Engineer: The target is the divalent-cation tolerance protein CutA from Parasphingorhabdus: MTGSLSLIYSTFGSEEEARDVAKTLLLEKLIACANHFPAILSQYEYQGKFHEDREFPVLFKTAPELVKPAGERLLGLHSFDTPAVLHWQVEASNPGYEKWLLGQLIKPPR

The starting minibinder is: NEEEEEGELSEEERARRHRRRASPAKRALKRRVDAEIARLLERIEAGEDEEAVQQEILAVIPENTPAFYAIMAQ

Predicted structure:
């Protein structure tokens, strides 16, 4: 058993967008929780130039079976054409938390 | 509402914010999907079987980036 929950990580160009996307995913029950972090400095090259931007990271929590639909929805909601949408599986050490989290979600298709 | 920030951003500010914005086609698809899901959520509020309607929500979400989802799939 490799993991019972999944985390999805993305970064947004504004706090307003981050909050709007997270609210949408919560209302649609594709994620159970979104943890917003303070703005970060993102460094990268794009079109041969060095960039430094403020970005707003969010850690979304969901079920492994919902990573694909949640990731697709997140991609479609995101204002960037090619946003970072990364995921991995984790184990929950607190069964009560795990039960609560899974109970907030759409049941995956059979 | 700052007209100055929206309509009069300097070239440097615009370049700093620009990182390949979603195309008009992607934005139109987003509006369609948003509207479809909103209608589905209204059906739940009106008393339809929540689990059955939620399956329709999952079906509305596009699967149009195979390379992206191939990387995410495990």
């Amino acid at each position: 058993m490799t993991g019972s929950l999944s985390l999805i990580y993305s970064t947004f160009g504004s706090e307003e967008e981050a909050r709007d996307v997270a609210k949408t995913l919560l209302l649609e029950k594709l994620i159970a929780c979104a943890n917003h972090f303070p703005a970060i400095l993102s460094q990268y090259e794009y079109q041969g130039k060095f960039h430094e931007d403020r970005e707003f990271p969010v850690l979304f929590k969901t079920a492994p079976e919902l990573v694909k639909p949640a990731g697709e929805r997140l991609l479609g909601l995101h204002s960037f054409d090619t946003p970072a949408v990364l995921h991995w599986q984790v184990e929950a050490s607190n069964p009560g938390y795990e039960k609560w989290l899974l109970g907030q979600l759409i049941k995956p298709p059979r | 509402n700052e007209e100055e920030e929206e309509g009069e951003l300097s070239e440097e500010e615009r370049a700093r914010r620009h990182r390949r914005r979603a195309s008009p086609a992607k934005r139109a698809l987003k509006r369609r999907v948003d509207a479809e899901i909103a209608r589905l959520l209204e059906r739940i509020e009106a008393g339809e079987d929540e689990e059955a309607v939620q399956q329709e929500i999952l079906a509305v979400i596009p699967e149009n980036t195979p390379a992206f989802y191939a990387i995410m799939a495990q």

Analyst: All structures and effects of sequence changes here are inferred from computational predictions, not measured.

Engineer: What does S10T do, at a binder loop serine with no steady target contact?

Analyst: The variant is far inferior by the score, so the starting design remains the template. No reliable binding arrangement emerges, and the contacts do not explain why.

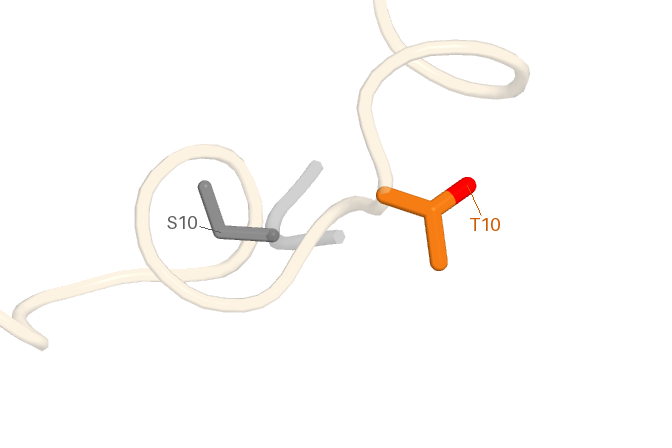
S10T, with the old side chain gray and the new one orange; target residues, blue in close-ups, are too distant to appear. Dashes in these pictures mark polar contacts in a single prediction; the text goes by what most predictions agree on, which may be fewer bonds.

Engineer: What about R19M with M72E? Binder loop residue R19 hydrogen-bonds to target Y44, touches F80 and forms salt bridges with D53 and E55. Binder M72, in helix 4, rests against target V85 and H87.

Analyst: This is expected to be a stronger binder and becomes the template. M19 lies against target Y44 and Y46 and makes a backbone hydrogen bond with D81, while binder E72 has no steady partner. Methionine may suit those aromatic rings, but neither substitution can be credited alone.

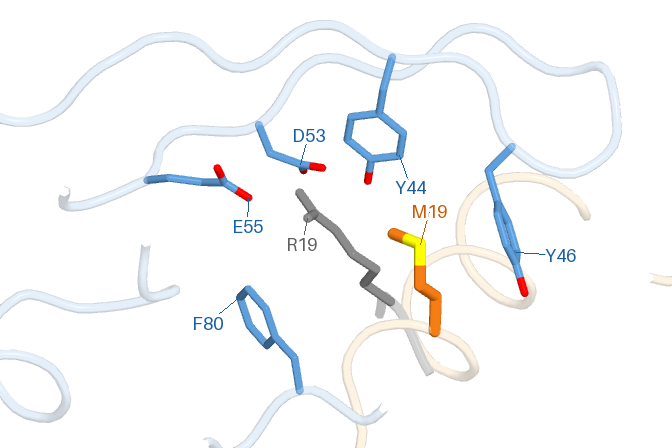
R19M beside target Y44, Y46, D53, E55 and F80.

Engineer: And R20L, R21Y and K30E? In the loop, R20 touches target F80 and pairs with D53, while R21 grazes target S79 and D81. K30, in helix 3, meets target G76 and L77.

Analyst: By the score, that is far inferior to the template. The binder cannot be placed with confidence. Losing three positive charges, including the partner of target D53, may contribute.

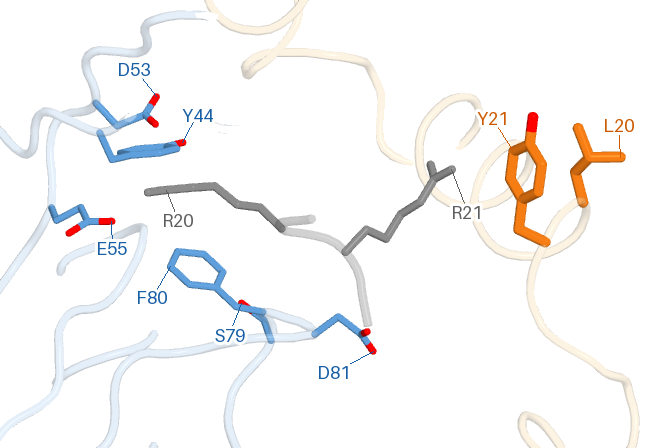
R20L and R21Y near target Y44, D53, S79, F80 and D81.

Engineer: How about R20N, K26E and I71G? R20 has that salt bridge, and K26, in helix 3, hydrogen-bonds to the backbone of target L75, H78 and F80. I71, in helix 4, has no regular target contact.

Analyst: A much weaker binder is expected, and its position is uncertain. Glutamate cannot donate hydrogen bonds to backbone carbonyls as lysine does, and glycine may loosen the helix, but the causes are not separated.

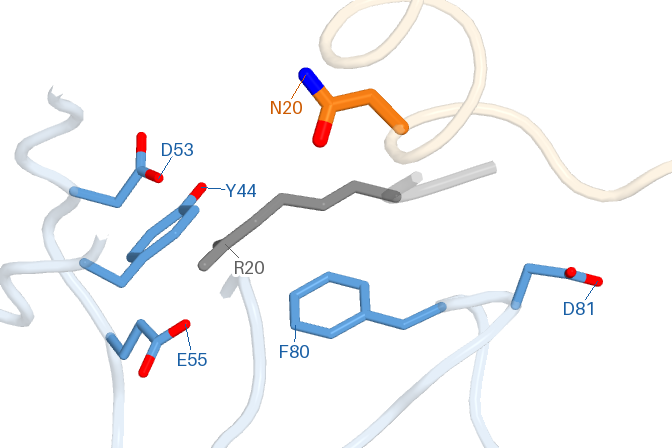
R20N near target Y44, D53, E55, F80 and D81.

Engineer: What happens with L41M and E63M? L41, in helix 3, brushes target L27 and E28, and E63, in helix 4, just reaches target E72.

Analyst: The variant is about level by the score, so the template stays. M41 skims target L27, and M63 lies against target K68 and E72. That added packing brings no evident benefit.

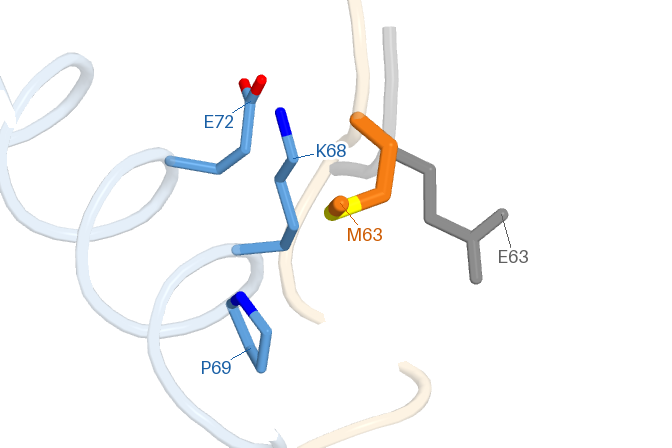
E63M beside target K68, P69 and E72.

Engineer: And A15N with K26S? A15, in helix 2, touches target Y46, while K26 makes those hydrogen bonds to the target backbone.

Analyst: This pair is far inferior by the score, with no dependable placement. Serine is probably too short to replace lysine's bonds, though asparagine could also fit poorly against the tyrosine.

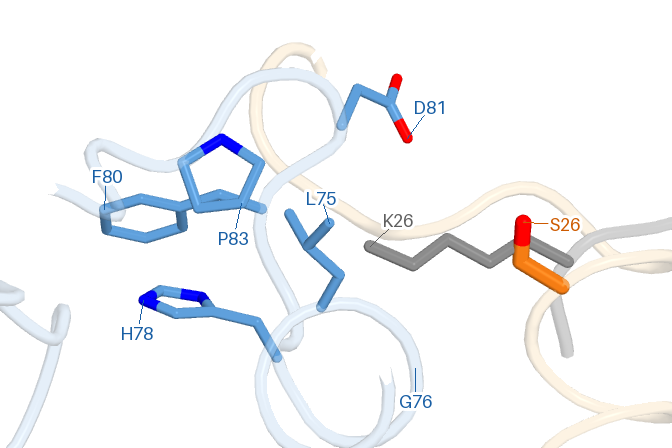
K26S near target L75, G76, H78 and F80.

Engineer: What about E50P alone? E50, in helix 4, forms a salt bridge with target K29.

Analyst: It is expected to be a weaker binder than the template, and its new contacts are uncertain. Proline removes the charge and constrains the backbone, and either could matter.

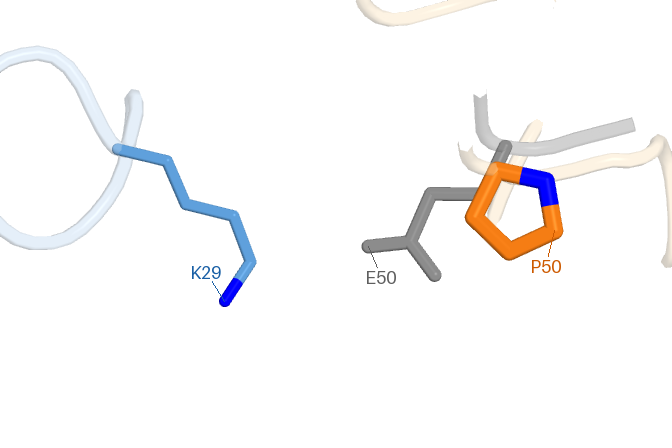
E50P beside target K29.

Engineer: And Q55N? This helix 4 glutamine hydrogen-bonds to the backbone of target K107 and touches P109.

Analyst: That is inferior by the score, without a well-defined complex. Asparagine keeps the amide but is one carbon shorter, which suggests that reach matters here.

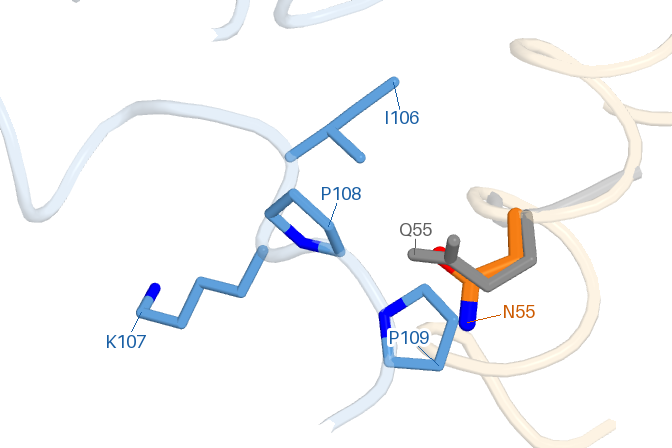
Q55N near target I106, K107, P108 and P109.

Engineer: How does A15L with I57M fare? A15 sits against target Y46, and I57, in helix 4, against target I106.

Analyst: The prediction is a weaker binder. L15 has no steady contact, and M57 meets target E28 instead. Binder M19 also loses target Y44, and binder F68 loses target L75, so the altered shapes may shift the wider fit.

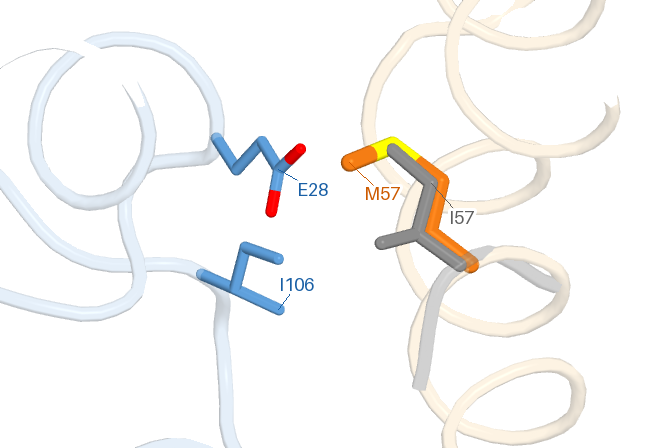
I57M with target E28 and I106.

Engineer: What of K30F, E50R and E51M? K30 touches target G76 and L77, while helix 4 residues E50 and E51 pair with target K29 and K107, respectively.

Analyst: The combination is far inferior by the score, and no binding mode is trustworthy. Both salt bridges lose their acidic partner, and R50 may repel target K29. The phenylalanine's own effect is unknown.

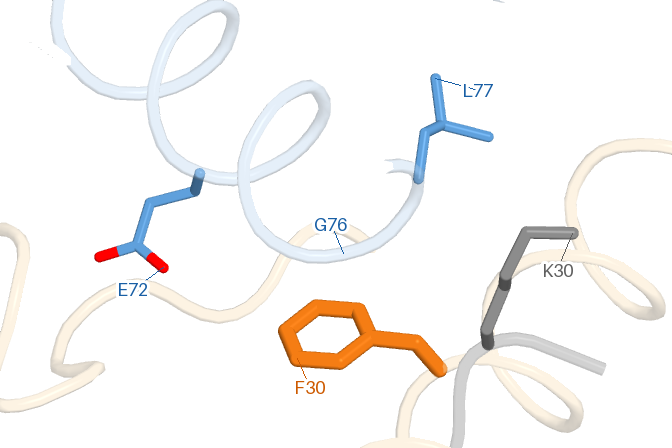
K30F near target E72, G76 and L77.

Engineer: And E4G, M19H and E72M? Binder E4, in helix 1, and E72 lack steady target contacts. M19 lies against target Y44 and Y46 and bonds to the D81 backbone.

Analyst: Together they are expected to give a much weaker binder, so none is kept. The arrangement is unresolved, leaving no contacts to show which substitution is responsible.

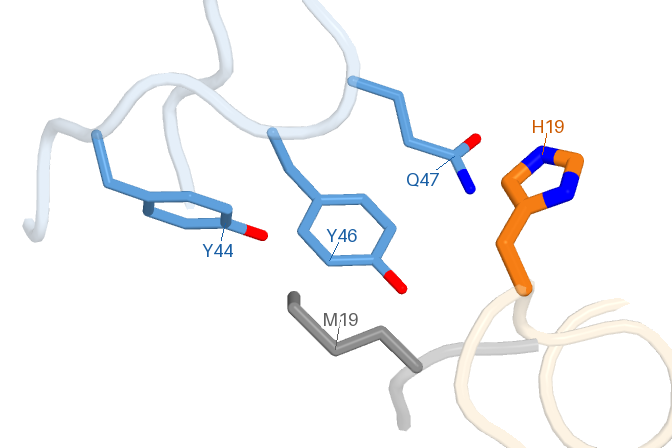
M19H near target Y44, Y46 and Q47.

Engineer: What about M19H alone, replacing that same methionine against the target tyrosines?

Analyst: It is far superior by the score and becomes the template. H19 hydrogen-bonds to target Y44 and H51 and lies against Y46 and H51. Binder H18 gains contact with target F80, and binder R20 with target Y46, although binder E11 approaches the like-charged target E16. Histidine probably suits this site by combining a flat ring with hydrogen bonding. The previous loss therefore points to E4G, E72M or their combination with it.

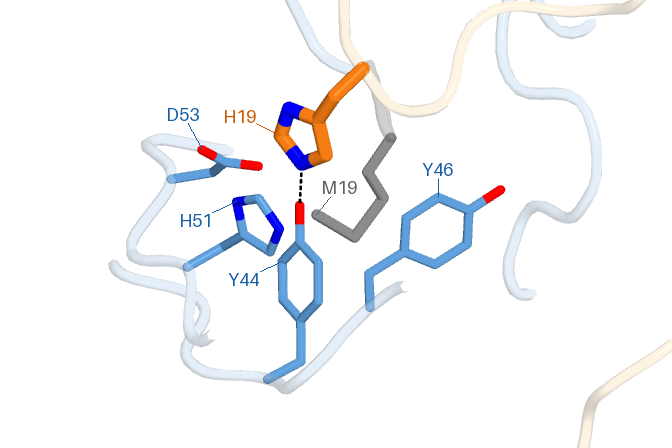
M19H with target Y44, Y46, H51 and D53.

Engineer: What do L58A and N64L do in helix 4? L58 nestles among target L66, P69, I106 and P109, and the N64 backbone hydrogen-bonds to target E72.

Analyst: A much weaker binder is predicted, with no clear docking position. Alanine probably leaves that hydrophobic patch unfilled, though N64L may contribute.

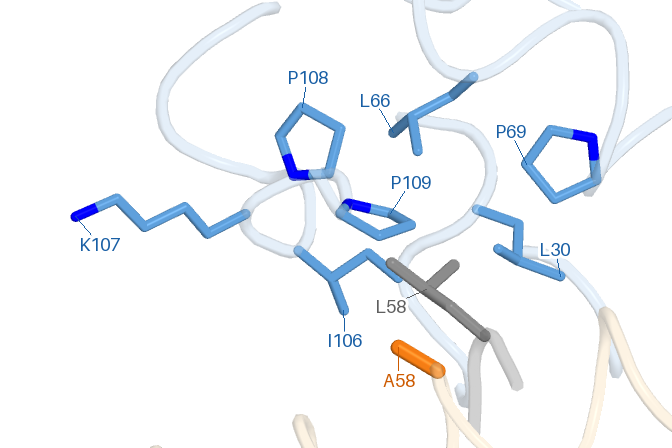
L58A among target L30, L66, P69, I106 and P109.

Engineer: And L9D, Q54Y and E72M? Q54, in helix 4, touches target I106. Binder L9, in a loop, and E72 have no consistent target partners.

Analyst: This variant is far inferior to the template by the score. Its placement is unreliable, and the original contacts do not single out a cause.

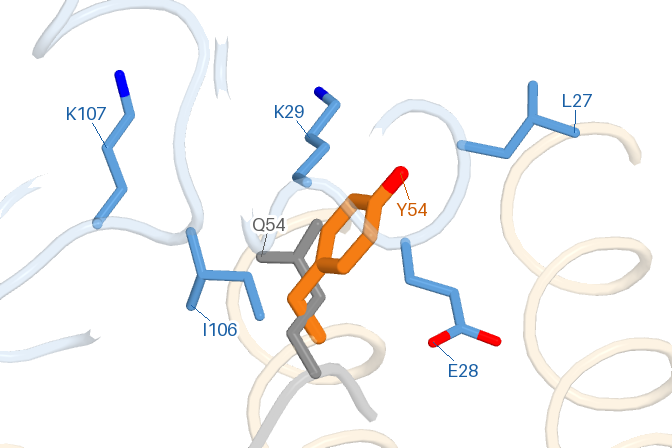
Q54Y near target L27, E28, K29, I106 and K107.

Engineer: How about A59E, P62E and E72M, all in helix 4? Binder A59 and E72 have no steady contacts, and P62 only brushes the target's own E72.

Analyst: This is superior by the score, and all three enter the template. Neither new glutamate steadily engages the target, while M72 meets target L75. Binder T65 and F68 gain contacts with target E72 and G76, respectively. Binder S23 and N64 lose backbone hydrogen bonds, and binder E51 loses its salt bridge. New packing or a helix freed of proline might explain the gain, but M72 also appears in losing variants and cannot take sole credit.

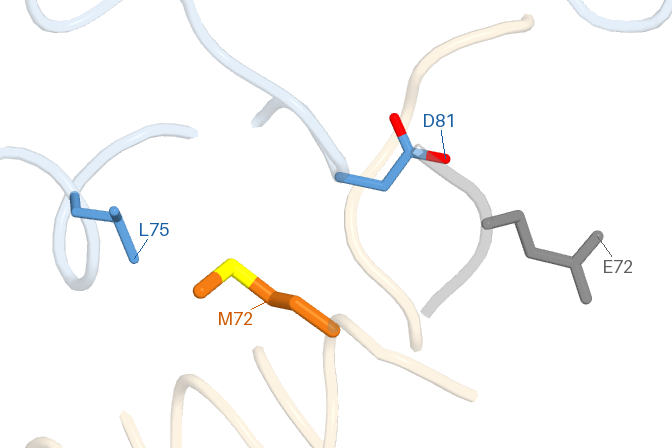
E72M near target L75 and D81.

Engineer: What about E42R, A46N and Q54Y? E42 and A46, in helix 3, make no lasting target contact, and Q54 touches target I106.

Analyst: Predicted binding is about unchanged, so the template stays. R42 and N46 find no steady partners, while Y54 reaches target E28 and K29 as well as I106. Tyrosine seems tolerated here. That makes L9D a suspect in the earlier Q54Y variant, although the backgrounds differ.

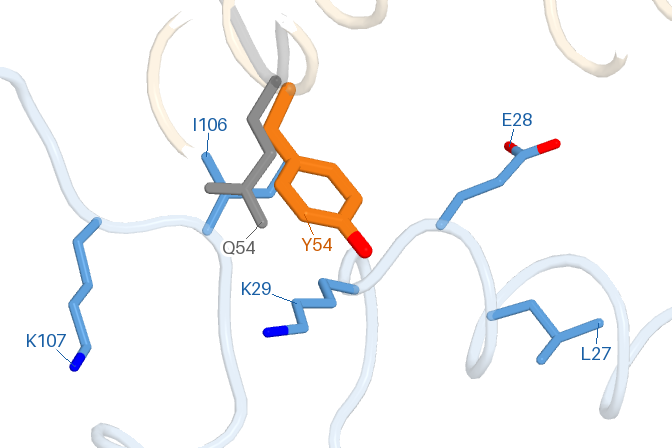
Q54Y beside target L27, E28, K29, I106 and K107.

Engineer: Which design is best overall?

Analyst: The one carrying R19H, A59E and P62E, with M72 restored. It has a confidently modelled interface and is expected to be a much stronger binder than the start: NEEEEEGELSEEERARRHHRRASPAKRALKRRVDAEIARLLERIEAGEDEEAVQQEILEVIEENTPAFYAIMAQ

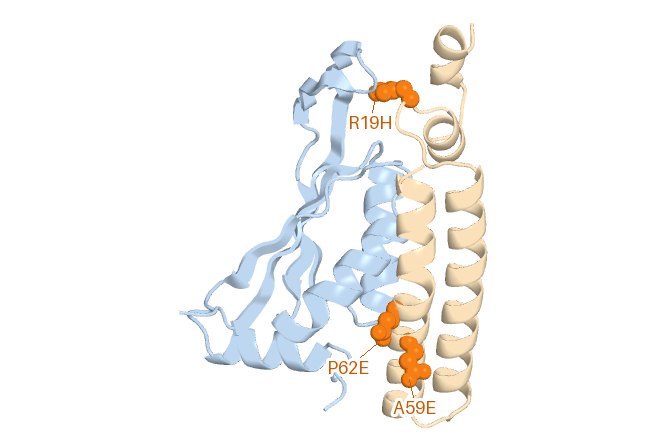
The final complex, with the target pale blue, the binder pale orange and the R19H, A59E and P62E side chains as orange spheres.

Engineer: What does this target want from a binder?

Analyst: The predictions most clearly favor histidine at binder position 19, hydrogen-bonding to target Y44 and H51. Single substitutions also support glutamate over proline at 50, opposite target K29, and glutamine over asparagine at 55, reaching the target K107 backbone.

Combined substitutions give less direct support for arginine at 20, which in the final model meets target Y44, Y46, F80 and E55; lysine at 26, bonding to the target backbone; and leucine at 58, against target P69 and I106. Binder D34 pairs with target R73, and binder I37 and I61 add hydrophobic packing, though none of these is varied.

The predictions argue against shortening the anchoring side chains, reversing their charges or, less certainly, enlarging binder A15. Extra contacts alone need not help, and positions without target contacts, such as binder S10, are not automatically safe to change.